User: The target is a DUF1349 domain-containing protein from Alphaproteobacteria.

Target sequence: MKLENLIDFEWLNEPENVNFADKEIRLVANANTDFWQALHHQIKKDNAHFFYKKTEGNFSFVVKWRFENTTPFKQCGIMARIDERNWFKASLLSKDENSPEIGTCLTVQGYSDWAGAMLSDMPNEIFYKLERRGDDFVCYYSLDGQTYIRLRQFYLRGVESEIKIGAYLASPQNESFEAVLDEIDFA

Starting binder: QDQASIAREVGLLLKRVRRRRRSGSNDEEERQQLIEMARRILKAAREAGGSEDFIAVAKKILEILER

Modelled complex:
């Protein structure tokens, strides 16, 4: 990671602990944080942490995370966002060590979903890639930075306009979550 | 000065520069304070056996502010 390139990035809901080190950022997600919208159940969570750059047009964007433990439901991933009610996220979302899960959420007009798949093992690092071509997006993950596996192809309204792209982290339960951001840039 | 304290100063410098750019500020006193802070970080990072990243951040900020 080149820290000088982060001058153009901004925070939505900056976490209390942001610590720079050589070629990495150590971050602590605050407890009781998430990005999740279920307006039909009067649930609105938009207090998780998003480090982003505004961009237009086609792109390929990569984030790399390292962590010790993502259980329960601690998240660090990639996000594309138009506004509070219209966004995409990808992360691990594991209940416990025997339930390693990776998945995606596409939120449209305040209605979130979740599509997940089980992993064979709990990873301690992960890459996400998000590619935009016209009004289509494709998200991938990789456990080694070389072999990328497609998670989801999706459409996000407003593709002809500016979008926020970046890294996100959250800790939905009553404990914090520490993770290391090793890479965040356009590819 | 140790690596942890330099890293904290880098974080503060980046936060102040981002805030200044967002606000569109042209405050000359603030600009000079940020230049001095970047120069202190650059010197400290080189003397501490230099994180290349901390050196590069300080240099980039000086380029931006001294134009």
């Amino acid at each position: 990671m080149k820290l000088e390139n982060l001058i153009d990035f901004e925070w939505l809901n900056e976490p209390e602990n942001v610590n720079f080190a050589d070629k990495e950022i150590r971050l602590v997600a605050n407890a009781n944080t998430d990005f999740w919208q279920a307006l039909h159940h009067q649930i609105k969570k938009d207090n998780a942490h998003f480090f982003y750059k505004k961009t237009e047009g086609n792109f390929s964007f990569v984030v790399k995370w390292r962590f010790e433990n993502t259980t329960p439901f601690k998240q660090c991933g990639i996000m594309a966002r138009i506004d509070e009610r219209n966004w995409f996220k990808a992360s691990l979302l594991s209940k416990d060590e025997n339930s390693p899960e990776i998945g995606t959420c596409l939120t449209v007009q305040g209605y979130s979903d979740w599509a997940g798949a089980m992993l064979s093992d709990m990873p301690n690092e992960i890459f996400y890639k998000l590619e935009r071509r016209g009004d289509d997006f494709v998200c991938y993950y990789s456990l080694d930075g070389q072999t990328y596996i497609r998670l989801r192809q999706f459409y996000l309204r407003g593709v002809e306009s500016e979008i926020k792209i970046g890294a996100y982290l959250a800790s939905p339960q009553n404990e914090s979550f520490e993770a290391v951001l090793d890479e965040i840039d356009f590819a | 000065q140790d690596q942890a304290s330099i890293a904290r100063e880098v974080g503060l410098l980046l936060k102040r520069v981002r805030r200044r750019r967002r606000s569109g500020s042209n405050d000359e006193e603030e600009r000079q304070q940020l230049i001095e802070m970047a120069r202190r970080i650059l010197k400290a990072a080189r003397e501490a056996g230099g994180s290349e990243d901390f050196i590069a951040v300080a240099k980039k900020i000086l380029e931006i502010l001294e134009r």

All structures and binding outcomes here are computer predictions, not measurements.

The first mutant has S51L, D53N and V57L. Binder S51 grazes target D22, D53 touches target L3 and K23 near the acidic E4 and D22, and V57 meets target L3 and E4. Tell me what this does to predicted affinity.

Model: It raises it greatly, making this the current lead. L51 rests on target D22, N53 hydrogen-bonds to that residue's side chain and backbone, and L57 also reaches target I7. Removing a negative charge from acidic surroundings probably helps, though no change is tested alone.

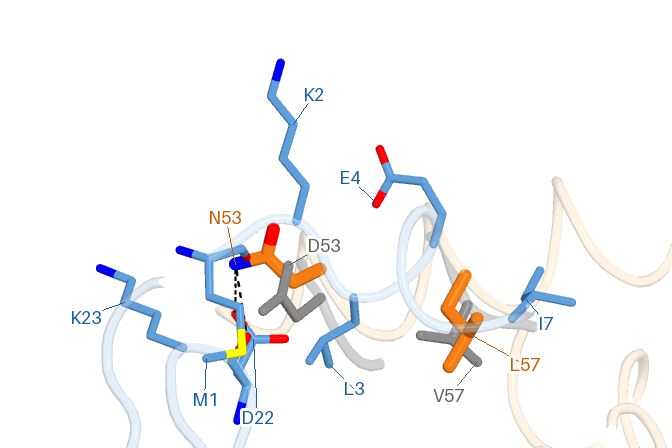
D53N and V57L near target L3, E4, I7 and D22, with old side chains gray, new ones orange and target residues blue. Only one of the repeated predictions is pictured each time, with dashes for its possible hydrogen bonds; the discussion ignores those that don't recur across predictions.

User: Next come A7W, R18W, R21I and N53K. Binder A7 brushes target F20, and both arginines lean on target I7, with R18 bonding to the target's F9 backbone and R21 pairing with its D8. N53 holds target D22. Is predicted binding enhanced?

Model: No, it is sharply reduced. No reliable bound arrangement emerges, so the new contacts are unknown. Losing several polar anchors at once is a plausible cause.

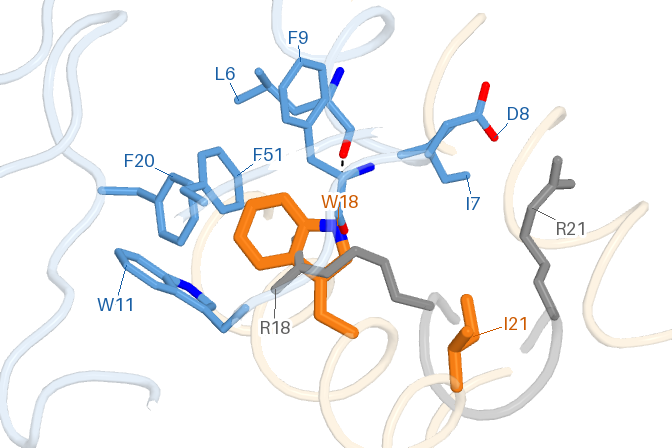
R18W and R21I with target I7, D8, F9 and F20.

User: What do N53Y and I64T do to predicted affinity? Binder N53 bonds to target D22, and I64 lies against target I7.

Model: They lower it greatly. Y53 spreads over target M1, K2, L3, D22 and K23, but keeps only its backbone hydrogen bond to D22, and T64 loses target I7. Broader contact seems a poor substitute for asparagine's bonds, though either change could be responsible.

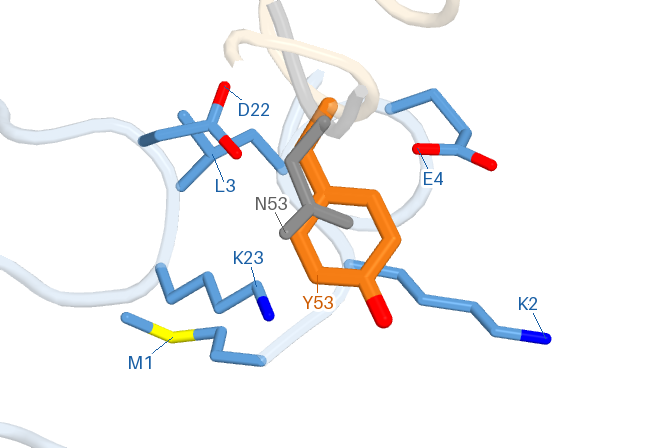
N53Y beside target M1, K2, L3, D22 and K23.

User: Take R22A, S25G, L57V and I61M. Binder R22 pairs with target E10, loop residue S25 makes no lasting contact, and L57 and I61 both touch target I7. Is this mutant predicted to bind less well than the current lead?

Model: No, about as well, so the lead stays. A22 loses the salt bridge, G25 remains clear of the target, and V57 gives up target I7 while M61 keeps it. This suggests that the R22 bridge is dispensable and that V57L contributes little to the first mutant's gain.

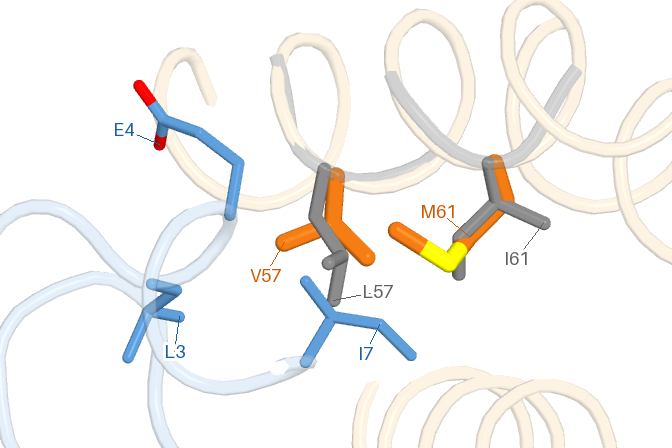
L57V and I61M with target L3, E4 and I7.

User: Is a mutant with R21S and I61F a predicted improvement? Binder R21 and I61 both touch target I7, and R21 forms a salt bridge with target D8.

Model: No, it is a big step backward. S21 loses hold of the target, while F61 still meets target I7. Serine lacks arginine's reach and charge, which may explain the drop, although the rigid ring at 61 could also fit poorly.

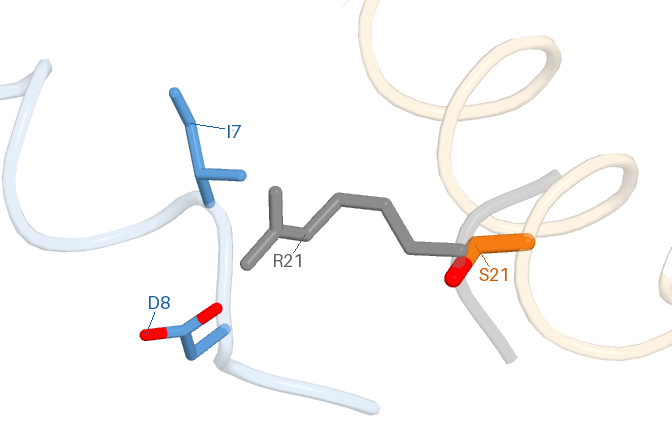
R21S near target I7 and D8.

User: Are R21T, F54W and A56L bad news for predicted binding? Binder R21 engages target I7 and D8, F54 sits against target L3, A21 and D22, and A56 skims target E4.

Model: Yes, plainly bad news. T21 disengages, and L56 settles against target E4. W54 hydrogen-bonds to the backbone of target F20 and A21 but leaves L3, and binder N53 loses a bond to target D22. The new contacts apparently fail to repay those losses.

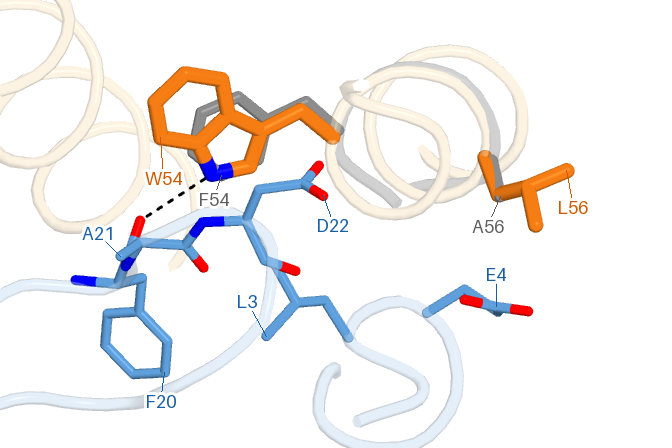
F54W and A56L among target L3, E4, F20, A21 and D22.

User: Binder K15 only brushes target E14, R22 pairs with target E10, and E52 grazes target D22. Tell me what K15R, R22Q and E52A do to modelled affinity.

Model: They leave it about unchanged and are not kept. R15 gains a salt bridge to target E14, Q22 hydrogen-bonds to target E10, and the A52 backbone bonds to target D22. These positions seem tolerant, or small gains and losses cancel.

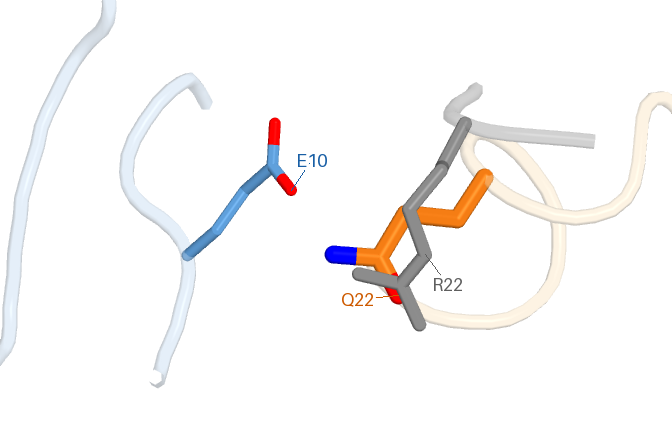
R22Q beside target E10.

User: Do F54W and L57I enhance predicted binding? Binder F54 contacts target L3, A21 and D22, and L57 spans target L3, E4 and I7.

Model: No, they reduce it greatly. W54 again gains backbone bonds but leaves target L3, and binder N53 again loses a bond to target D22. Binder I57, I61 and I64 all miss target I7. The larger ring may shift helix 3 off the hydrophobic patch, perhaps aided by isoleucine's different branching.

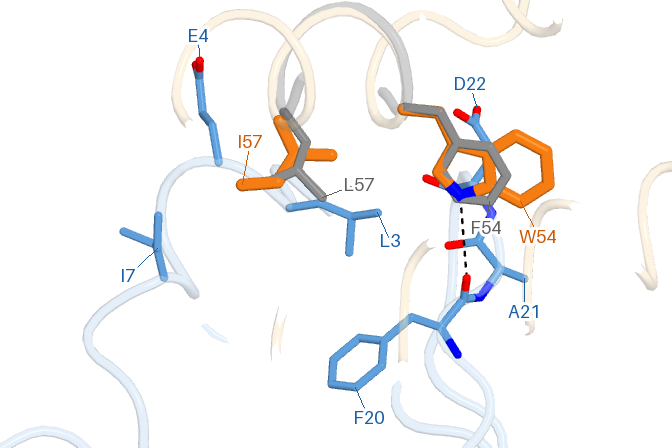
F54W and L57I with target L3, I7, F20, A21 and D22.

User: In helix 1, binder A7 lightly touches target F20, and V17 lightly touches target I7. What do A7G and V17H do to predicted affinity?

Model: They raise it, and this mutant becomes the current lead. Both new residues still make only glancing contact, so their own contacts don't explain the gain. Helix 1 may settle differently: binder V10 now meets target F20, Q3 bonds to the target's D22 backbone, and R18 pairs with target E14, although some contacts with target I7 and E4 fade.

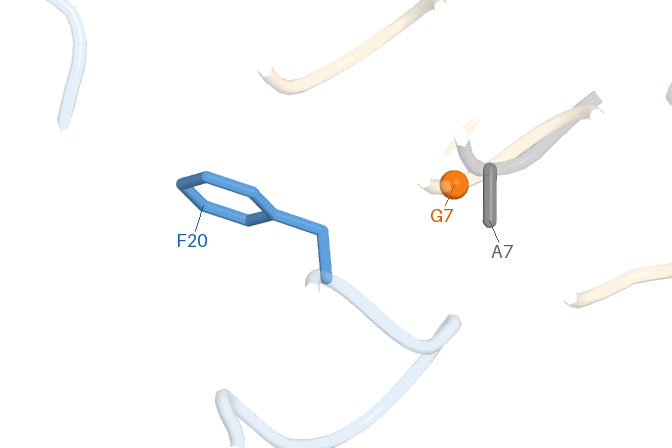
A7G beside target F20.

User: Consider E52A, F54M and L57I. Binder E52 bonds through its backbone to target D22, F54 nestles among target L3, F20, A21 and D22, and L57 covers target L3, E4 and I7. Is predicted binding weaker than the current lead's?

Model: Yes, it is weaker. A52 and I57 preserve their contacts, but M54 loses target L3 and F20, and binder Q3 loses its hydrogen bond. The likeliest reason is that flexible methionine fills this hydrophobic site less well than a flat ring.

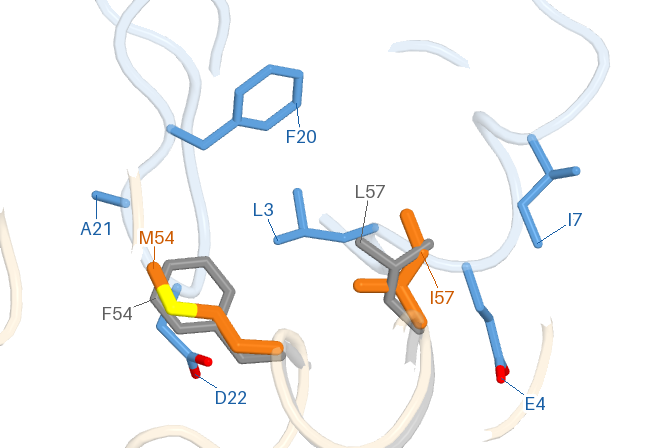
F54M and L57I with target L3, I7, F20, A21 and D22.

User: Now R18Y, R21H and F54Y. Binder R18 touches target E10 and pairs with E14, R21 bonds to the target's I7 backbone, and F54 occupies the site by target L3 and F20. Is this a predicted improvement?

Model: No, it is a large step backward. Y18 stays against target E10 without the salt bridge, and H21 disengages. Y54 trades its packing against target F20 for hydrogen bonds to the target's backbone. Both the lost arginines and a hydroxyl in a greasy site could contribute.

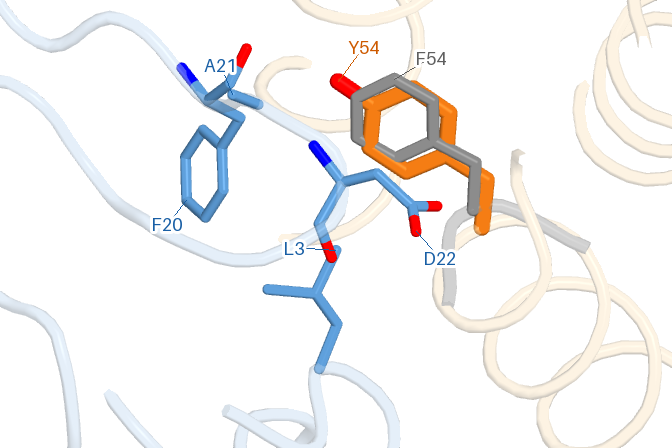
F54Y among target L3, F20, A21 and D22.

User: Are Q3E, K15R, R20W and I61M bad news for predicted binding? Binder Q3 touches target A21 and bonds to the D22 backbone, K15 skims target E14, R20 has no regular partner, and I61 meets target I7.

Model: No, good news, and this is now the current lead. E3 keeps the backbone bond, R15 pairs with target E14, W20 stays off the interface, and M61 keeps target I7. Binder R21 also pairs with target E10, and I64 regains target I7. The extra salt bridges may help, but K15R and I61M each appear in earlier neutral mutants, so the credit is uncertain.

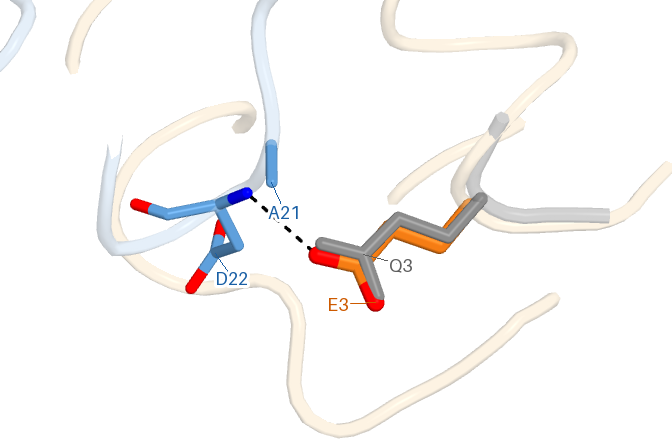
Q3E near target A21 and D22.

User: Binder N53 hydrogen-bonds to target D22, and M61 rests on target I7. Tell me what N53W and M61L do to predicted affinity.

Model: They lower it steeply. L61 still touches target I7. W53, like the earlier tyrosine, lies across target M1, K2, L3, D22 and K23 and retains only its backbone bond. The repeat suggests that this spot favors a small polar side chain over an aromatic one.

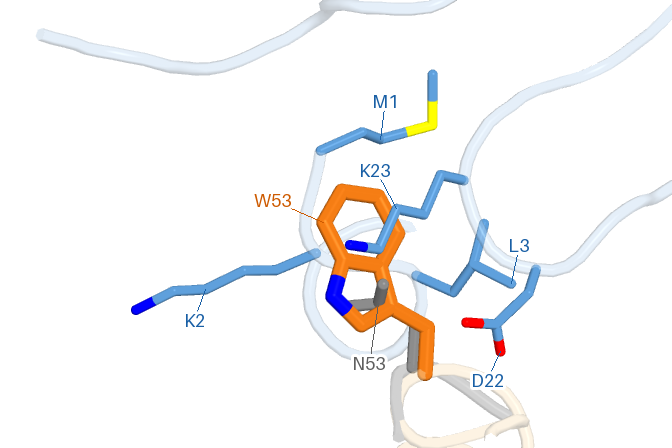
N53W beside target M1, K2, L3, D22 and K23.

User: Do R22A, R39K and L57V enhance predicted binding? Binder R22 pairs with target E10, R39 in helix 2 is out of contact, and L57 touches target L3 and I7.

Model: No, it is essentially unaltered, and the lead stands. A22 drops the salt bridge, K39 stays clear, and V57 reaches target L3, E4 and I7. Binder N53 swaps one bond to target D22 for one to the target's M1 backbone, so its exact partners seem to have some leeway.

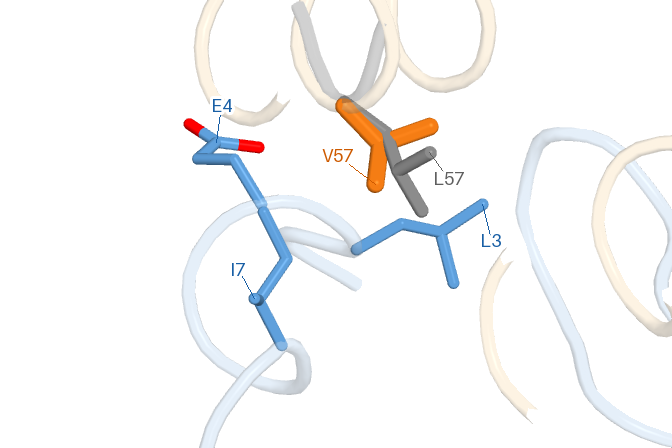
L57V with target L3, E4 and I7.

User: What do E52P and I55V do to predicted affinity? Binder E52 bonds through its backbone to target D22, and I55 has no lasting target contact.

Model: Nothing meaningful, so they are not kept. V55 remains out of contact, and P52 only grazes target D22, as proline has no backbone NH to donate. That bond appears expendable, and proline is often tolerated at the start of a helix.

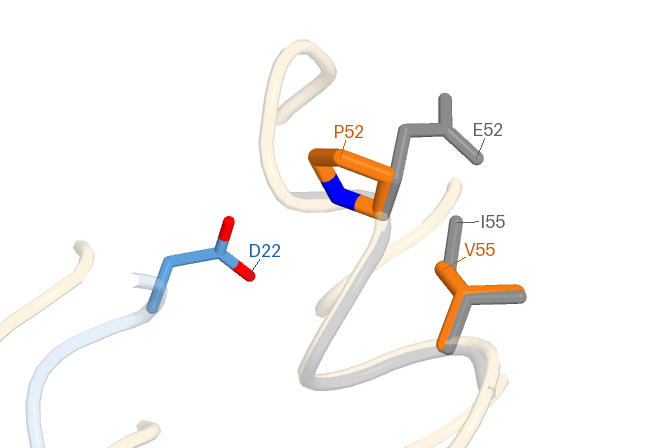
E52P and I55V near target D22.

User: Which design comes out best, and what does this target want?

Model: The best carries S51L, D53N, V57L, A7G, V17H, Q3E, K15R, R20W and I61M. It has a confidently modelled interface and is predicted to bind far better than the start.

Final binder: QDEASIGREVGLLLRRHRRWRRSGSNDEEERQQLIEMARRILKAAREAGGLENFIALAKKMLEILER

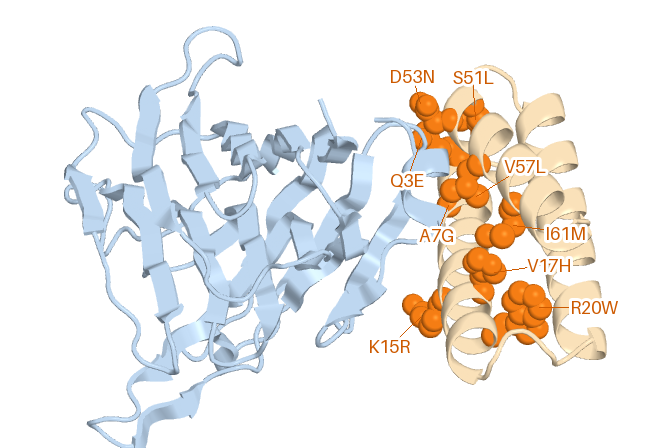
The whole final complex, with the target pale blue, the binder pale orange and side chains that differ from the start as orange spheres.

The predictions favor hydrophobic cover for target L3, I7 and F20, supplied by binder V10, L14, F54, L57, M61 and I64. Phenylalanine looks best at 54, while 57 accepts leucine or valine and 61 accepts isoleucine or methionine. Target D22 appears to want hydrogen bonds from a small neutral residue, binder N53, and from the neighboring backbone. The target's acidic E10 and E14 suit arginines on helix 1, particularly at binder 18 and 21, whereas R22 and the side chain at 52 seem optional.

Because the changes come in groups, individual blame is inferred. Still, the predictions argue against an acid, lysine or large ring at binder 53, against tryptophan, tyrosine or methionine at 54, and against giving up the arginine at 18 or 21.